# Side-chain replacements in a minibinder against a Bacteroidaceae response regulator

A lysine, with its long hydrocarbon stem and charged tip, stands among the valines and leucines of the binding site on this target, a response regulator from Bacteroidaceae. All structures and binding effects described here are computed predictions, not measurements.

Target sequence: MTETKTPPPSSIIMADDHALVIEGLKSILNPMSEVACTDMALNTHELLIKMRDKQYDIVLLDIELNGENGLEVIQDLRHINKNISIIVCTVHEEIWTAHALLKANPEGIVLKLSGVEHIKKAIQAVRKGEKYYCPRFEKLQRKLSSLPHSAIRRNLPTPREIEVLRAIARGLSSCEIANELFLTENTIESYRKNLMVKLEARNVADLIVKGIEKGYIEVGYGQPS

Starting binder, 63 residues: SIPEIKADILFELYYLEYQERKYERVARASKKGSRRAKRARKIVRVIRRMKRLLRELLDILNQ

Computed backbone of the complex, before any changes:
Amino acid sequence: MTETKTPPPSSIIMADDHALVIEGLKSILNPMSEVACTDMALNTHELLIKMRDKQYDIVLLDIELNGENGLEVIQDLRHINKNISIIVCTVHEEIWTAHALLKANPEGIVLKLSGVEHIKKAIQAVRKGEKYYCPRFEKLQRKLSSLPHSAIRRNLPTPREIEVLRAIARGLSSCEIANELFLTENTIESYRKNLMVKLEARNVADLIVKGIEKGYIEVGYGQPS
Amino acid sequence: SIPEIKADILFELYYLEYQERKYERVARASKKGSRRAKRARKIVRVIRRMKRLLRELLDILNQ
């Protein structure tokens, strides 16, 4: 195998709405010789605007970005820049999150609790065209590989079901959810029944608690404390 | 290095903030006085102590 040249330093945009995370990332990235410059985006709208204004080499992407699903923005990012390297950086270790991350197939996945050295390793790997999934995430990947596909489908809420679950947790009625999501009330009732089965919930209160415990319901990090 | 230790502490504080909010929500969503609600509130108290200790460590490292 022929030796490749070292790539030029990379421009990086950090997509995260948490000041502590941004501060920590800047302190690690600024001294790296592999990093030419850093920028930040606090929400998906700002991220897309900045991506259209400037060529970035790497996006460090949180999957919960200002209450939005950061994984859904990946397709938009690749449409704007087909060569973008996406490193997902998250605290979420739930099996449904791991499943969604694997389907999104980013160039890097780093769990924030793995330690900042894995962020540096991910940057170094993706600059060379290599994937980097941190060892802590690889354990989740192995657990997922041991599950039959039917068990995954039966036990994991769909993205639309998660939207409904989050609306239930806000206290919305089926009618209110139907209006918000532009669906029929009967359709919302079907999603509610599916959620009760998938989360093995006895009632709506139990559904909400289990949704929180499993990480499907947002708990408001990124809000003022 | 000191910057790396600080960054790791900041990430841990972020994780603990997430867990604190999660268990605050579990307590609120659970039946008042239930075992689940009581356990969630105990977890929140422990998390708050852990956050205080990590903030103290950051203060020391910033000296």
């Amino acid at each position: 195998m022929t030796e490749t040249k070292t790539p030029p330093p990379s421009s990086i945009i950090m997509a995260d709405d948490h000041a502590l995370v941004i501060e920590g990332l800047k302190s690690i990235l600024n001294p790296m010789s592999e990093v030419a410059c850093t920028d930040m985006a606090l929400n998906t709208h700002e991220l897309l605007i900045k991506m259209r204004d400037k060529q970035y080499d790497i996006v460090l992407l949180d999957i919960e970005l200002n209450g939005e699903n950061g994984l859904e923005v990946i397709q938009d990012l690749r449409h704007i820049n087909k060569n973008i390297s996406i490193i997902v950086c998250t605290v979420h270790e739930e099996i449904w999150t791991a499943h969604a991350l694997l389907k999104a197939n980013p160039e890097g996945i780093v769990l924030k609790l793995s330690g900042v050295e894995h962020i540096k390793k991910a940057i170094q790997a993706v600059r060379k065209g290599e994937k980097y999934y941190c060892p802590r995430f690889e354990k989740l990947q192995r657990k997922l590989s041991s599950l039959p596909h039917s068990a995954i489908r039966r036990n994991l809420p769909t993205p639309r079901e998660i939207e409904v679950l989050r609306a239930i947790a806000r206290g919305l009625s089926s009618c209110e959810i139907a209006n918000e999501l532009f669906l029929t009330e009967n359709t919302i009732e079907s999603y509610r029944k599916n959620l009760m089965v998938k989360l093995e919930a006895r009632n709506v209160a139990d559904l909400i608690v289990k949704g929180i415990e499993k990480g499907y319901i947002e708990v408001g990090y990124g809000q003022p404390s | 290095s000191i910057p790396e230790i600080k960054a790791d502490i900041l990430f841990e504080l972020y994780y603990l903030e997430y867990q604190e909010r999660k268990y605050e929500r579990v307590a609120r969503a659970s039946k008042k006085g239930s075992r689940r609600a009581k356990r969630a509130r105990k977890i929140v108290r422990v998390i708050r102590r852990m956050k205080r200790l990590l903030r103290e460590l950051l203060d020391i490292l910033n000296q």

The binder's first helix lies along the site and holds every position discussed except 36. Each step makes replacements in the working design, the best binder so far, and is compared with it.

## Step 1: R36S

Binder Arg36, on the second helix, forms a salt bridge with target Asp206 and touches Val209, but also lies near the like-charged Arg202. With serine, the score is about level, and the working design stands.

Ser36 has no lasting contact, while binder Pro3 gains a backbone hydrogen bond to target Ser27. Losing both an attraction and a repulsion may cancel out.

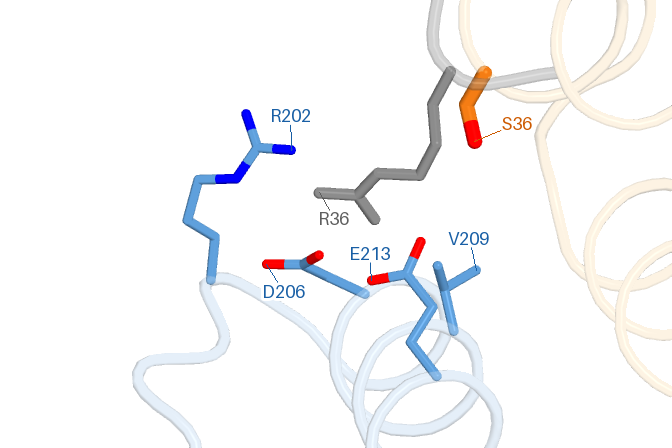
R36S, with the old side chain gray, the new one orange, and target Arg202, Asp206 and Val209 blue. Here and below, any dashes link polar atoms that lie close in one sampled model; only those that persist from model to model count as bonds in the text.

## Step 2: R21M

Binder Arg21 rests against target Val219 and Tyr221. The methionine variant roughly ties by the score and is set aside.

Met21 keeps only Val219, suggesting that neither the charge nor the Tyr221 contact adds much here.

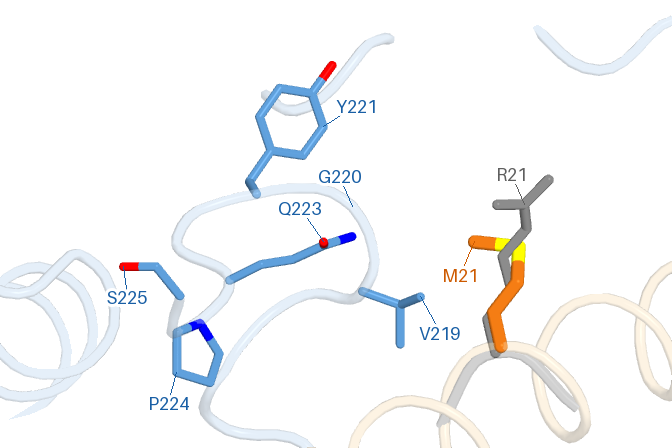
R21M beside target Val219 and Tyr221.

## Step 3: L10I and R25A

Binder Leu10 touches target Glu23 and Gly24, while binder Arg25 lies on Ile212 and hydrogen-bonds to the Ala169 backbone. The pair is superior by the score, and both replacements enter the working design.

Ile10 now meets target Leu20 and Val21, plausibly better partners for a nonpolar side chain. Ala25 still reaches Ile212. Binder Phe11 adds contacts with Lys112 and Gly115, and binder Tyr18 gains a hydrogen bond to His92. Either replacement could be responsible.

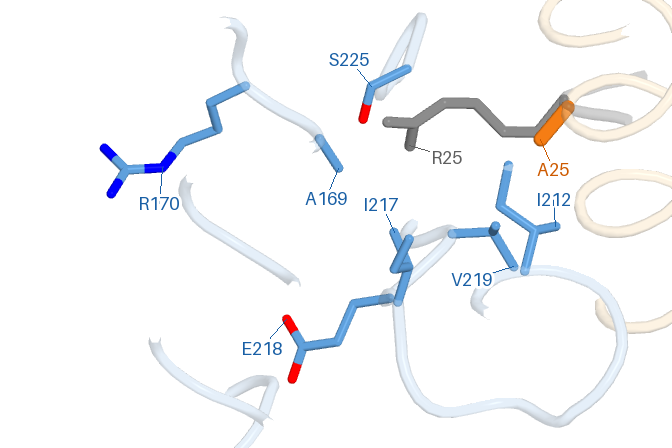
R25A beside target Ala169 and Ile212.

## Step 4: F11E and K22L

Binder Phe11 nestles among target Val21, Leu25, Lys112, Gly115, Val116 and Ile119. Binder Lys22 pairs with Glu94, lies along Ile212 and Glu213, and hydrogen-bonds to the latter's backbone. By the score, this variant is far inferior, and it is dropped.

The binder can no longer be placed reliably, so its contacts are unknown. Putting a charge in a greasy pocket and removing a salt bridge could both be costly.

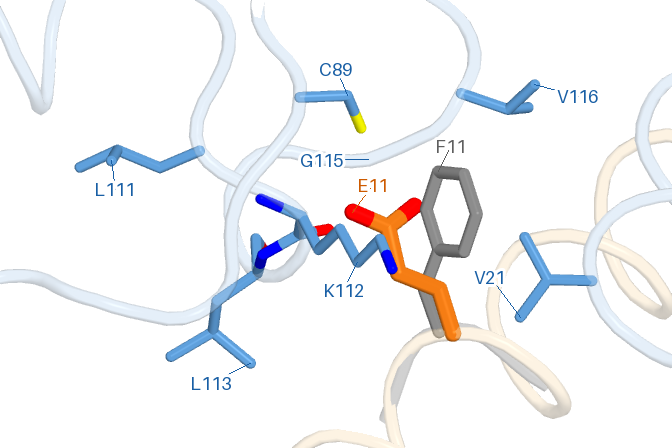
F11E laid onto the earlier design's pose, near target Val21, Lys112 and Val116.

## Step 5: Y18S and A25G

Binder Tyr18 contacts target Val91, His92 and Val219 and hydrogen-bonds to His92 and Glu94. Binder Ala25 touches Ile212. The result is inferior by the score and is not kept.

Both smaller residues only graze the target, and binder Lys22 loses its salt bridge. Lost contact is a likely cause, and glycine may also loosen the helix.

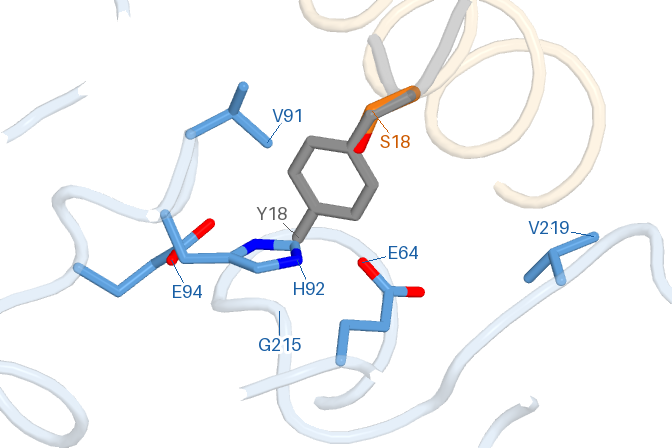
Y18S beside target Val91, His92, Glu94 and Val219.

## Step 6: D8I and E17L

Binder Asp8 hydrogen-bonds to the backbone of target Val116, and binder Glu17 just brushes His18. Replacing both gives a design far inferior by the score, so neither change stays.

Leu17 finds target Tyr221 and Gly222, but Ile8 holds no stable contact. Its side chain cannot hydrogen-bond, which may explain the drop, although Leu17 could share the blame.

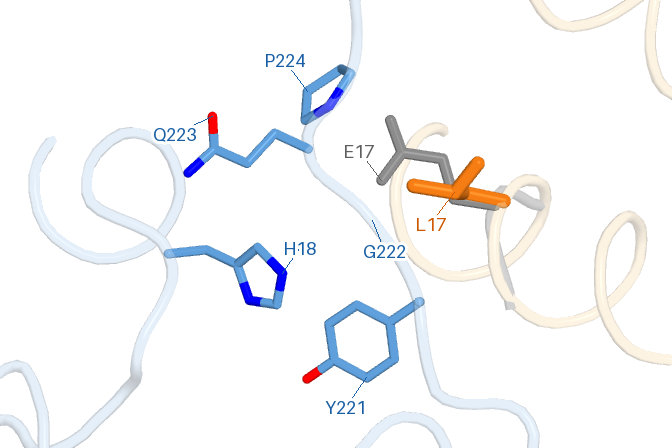
E17L near target His18, Tyr221 and Gly222.

## Step 7: Y18R and V26M

Binder Tyr18 has its ring on target Val91, His92 and Val219, and binder Val26 touches Ile212. The combination is inferior by the score, leaving the working design unchanged.

Arg18 forms a salt bridge with target Glu64 and a hydrogen bond to His92, while Met26 spreads over Val209, Ile212 and Glu213. These gains apparently fail to repay the lost ring packing and the broken bridge from binder Lys22 to Glu94.

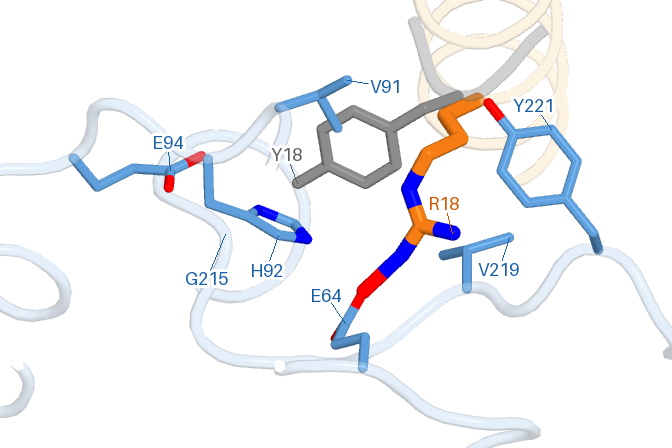
Y18R among target Glu64, Val91, His92 and Glu94.

## Step 8: P3V and R28V

Binder Pro3 skims target Ser27 and Ile28, and binder Arg28 has no regular partner. The score hardly moves, and the pair is left behind.

Val3 sits more fully on the same two residues, Val28 stays free, and binder Arg21 gains a salt bridge with Glu64. Extra packing at this end of the helix seems to count for little.

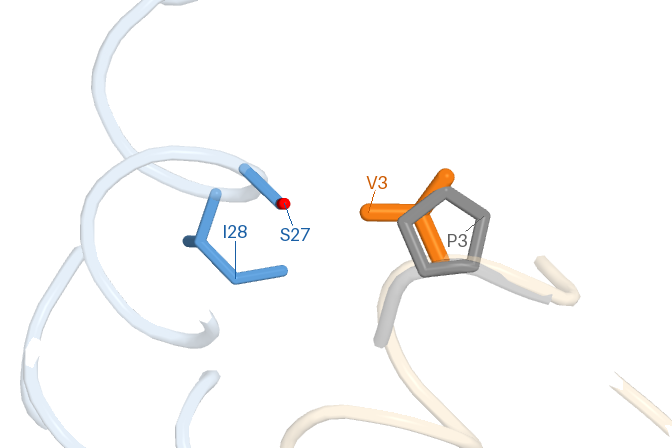
P3V beside target Ser27 and Ile28.

## Step 9: E12R

Binder Glu12 makes only glancing contact with target Leu113. Arginine is superior by the score and joins the working design.

Arg12 lies against Leu113, probably using its longer hydrocarbon stem. The reversed charge might also help, though no salt bridge appears. Meanwhile binder Phe11 reaches target Cys89, and binder Tyr14 leaves Val91 and Lys112.

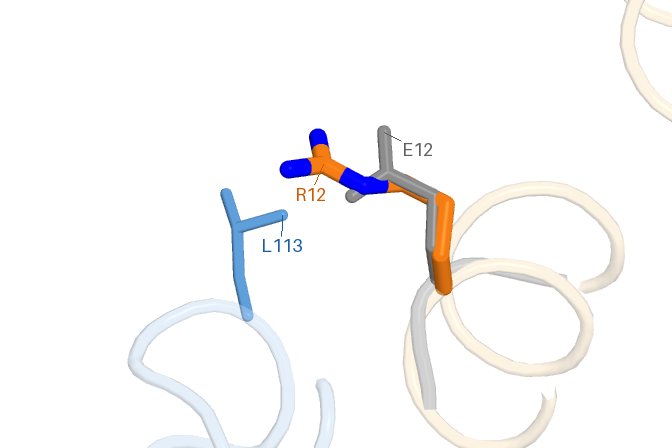
E12R beside target Leu113.

## Step 10: R36M

Binder Arg36 still pairs with target Asp206 and touches Val209. Methionine is comparable by the score and is not adopted.

Met36 only brushes Val209 and Glu213, while binder Tyr14 picks up target Leu20. As with serine, the salt bridge looks dispensable.

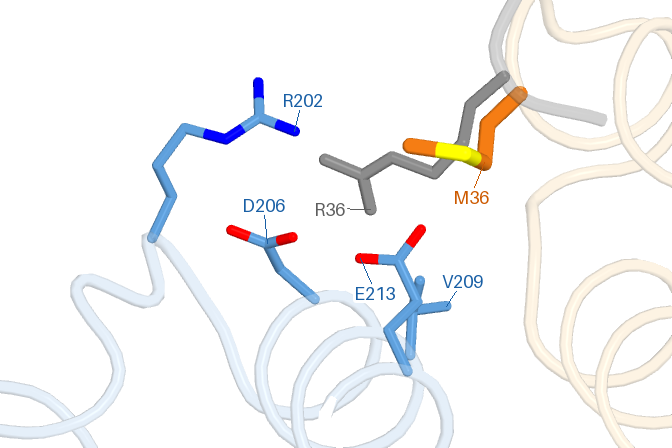
R36M near target Asp206, Val209 and Glu213.

## Step 11: F11N and Y15M

Binder Phe11 fills the pocket around target Leu25, Val116 and Ile119, and binder Tyr15 covers Val91 and Leu113. This variant is far inferior by the score and is discarded.

Met15 retains both partners, whereas Asn11 keeps only Lys112. The vacated pocket is the likelier cause, though the two replacements are not separated.

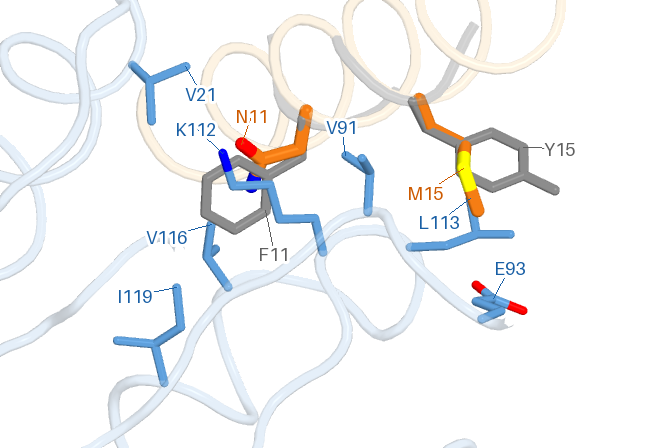
F11N and Y15M among target Val91, Lys112, Leu113, Val116 and Ile119.

## Step 12: D8N and A29L

Binder Asp8 bonds to the backbone of target Val116, and binder Ala29 touches Val209. The score is essentially unchanged, so the working design stays.

Asn8 preserves the hydrogen bond and adds packing against Val116, so the bond apparently needs no charge. Leu29 merely skims Ile208, Val209 and Ile212, while binder Tyr18 and Val26 lose Val219 and Ile212, respectively. Gains and losses may balance.

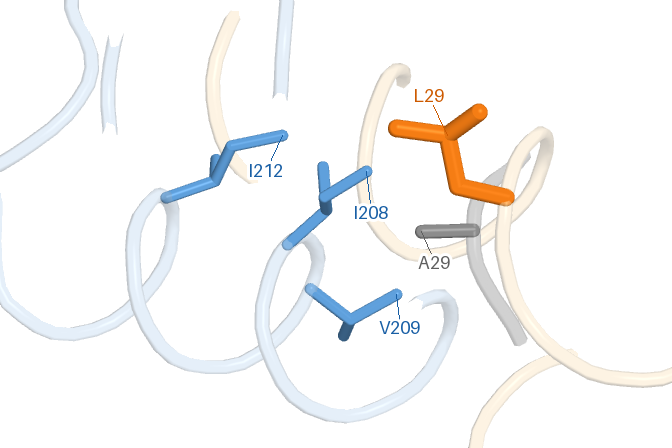
A29L beside target Ile208, Val209 and Ile212.

## Step 13: D8N and Y14N

Binder Asp8 has its hydrogen bond to target Val116, and binder Tyr14 leans on His18 and Val21. With two asparagines, the variant is far superior by the score and becomes the working design.

Asn8 behaves as before, and binder Phe11 gives up Cys89. Asn14 hydrogen-bonds to target His18 and Lys112 while touching Val21 and Val91, so a compact amide seems to suit this partly polar spot. Since D8N brings no net gain in step 12, Y14N is the likelier source, although it is not tested alone.

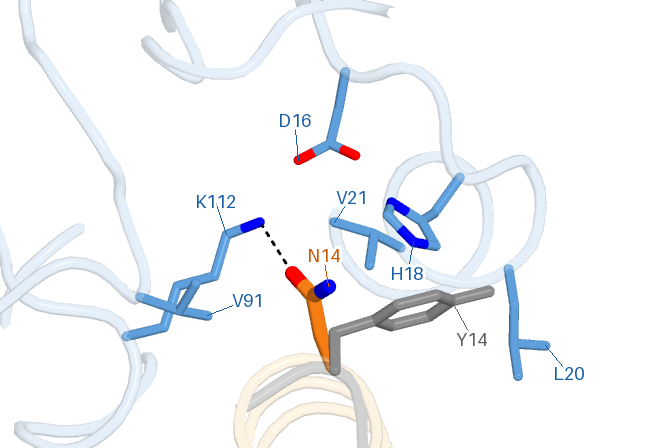
Y14N among target His18, Val21, Val91 and Lys112.

## Step 14: Y18R and R28A

Binder Tyr18 touches target Val91 and Val219 and hydrogen-bonds to His92 and Glu94, while binder Arg28 remains unengaged. By the score the pair is inferior, and it is rejected.

Arg18 pairs with Glu64 and retains Val91, but the tyrosine's hydrogen bonds vanish. Binder Lys22 again loses Glu94, and binder Arg21 loses Val219. The tyrosine appears to support a network that one new salt bridge cannot replace.

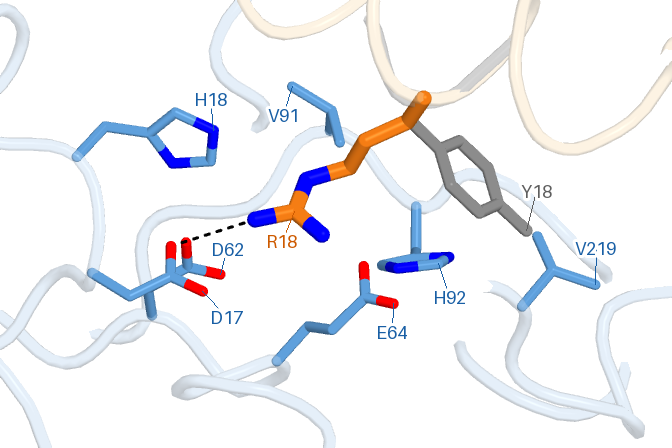
Y18R near target Glu64, Val91, His92 and Val219.

## Step 15: F11S and V26M

Binder Phe11 contacts target Leu25, Lys112, Gly115, Val116 and Ile119, and binder Val26 now rests on Val209. The outcome is far inferior by the score, and neither replacement is retained.

Met26 adds Ile212 and Glu213, but Ser11 reaches only Lys112. Once more, the probable cost is an unfilled hydrophobic pocket.

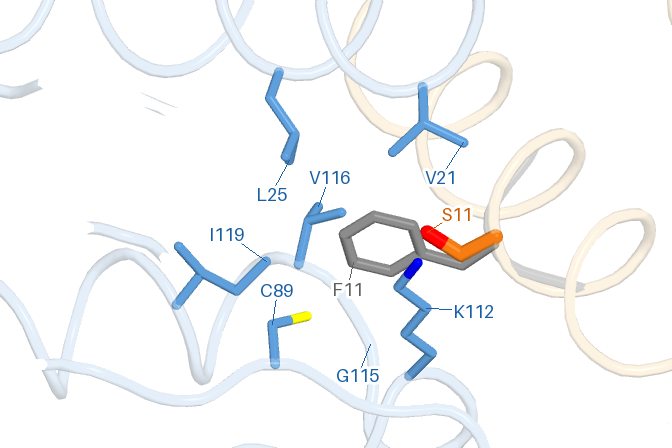
F11S among target Leu25, Lys112, Val116 and Ile119.

## The resulting design

The best design comes from step 13 and carries D8N, L10I, E12R, Y14N and R25A. It is far superior to the start by the score, and its interface is predicted with confidence.

Final sequence: SIPEIKANIIFRLNYLEYQERKYEAVARASKKGSRRAKRARKIVRVIRRMKRLLRELLDILNQ

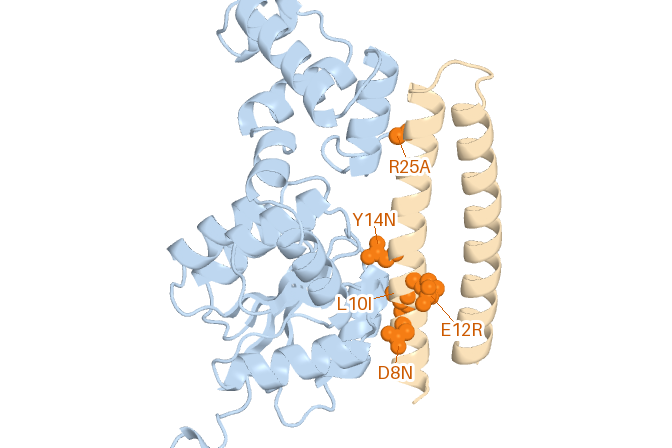
The final complex, with the target pale blue, the binder pale orange, and side chains that differ from the start as orange spheres.

## What this target wants from a binder

The predictions favor a helix with two aromatic anchors: Phe11 in the pocket lined by target Leu25, Val116 and Ile119, and Tyr18 against target Val91, His92 and Glu94. Around them, they favor small hydrogen-bonding side chains at binder position 8, for the Val116 backbone, and at 14, for His18 and Lys112. Arginine is preferred to glutamate at 12, beside target Leu113. The best model also places Ile10 on target Leu20 and Val21, Ala25 on Ile212, and Lys22 in a salt bridge with Glu94.

The replacements tried at binder positions 3, 21, 29 and 36 make little predicted difference. The predictions disfavor small polar or charged residues at 11, serine or arginine at 18, and possibly a nonpolar residue at 8, though each of these warnings rests on paired replacements.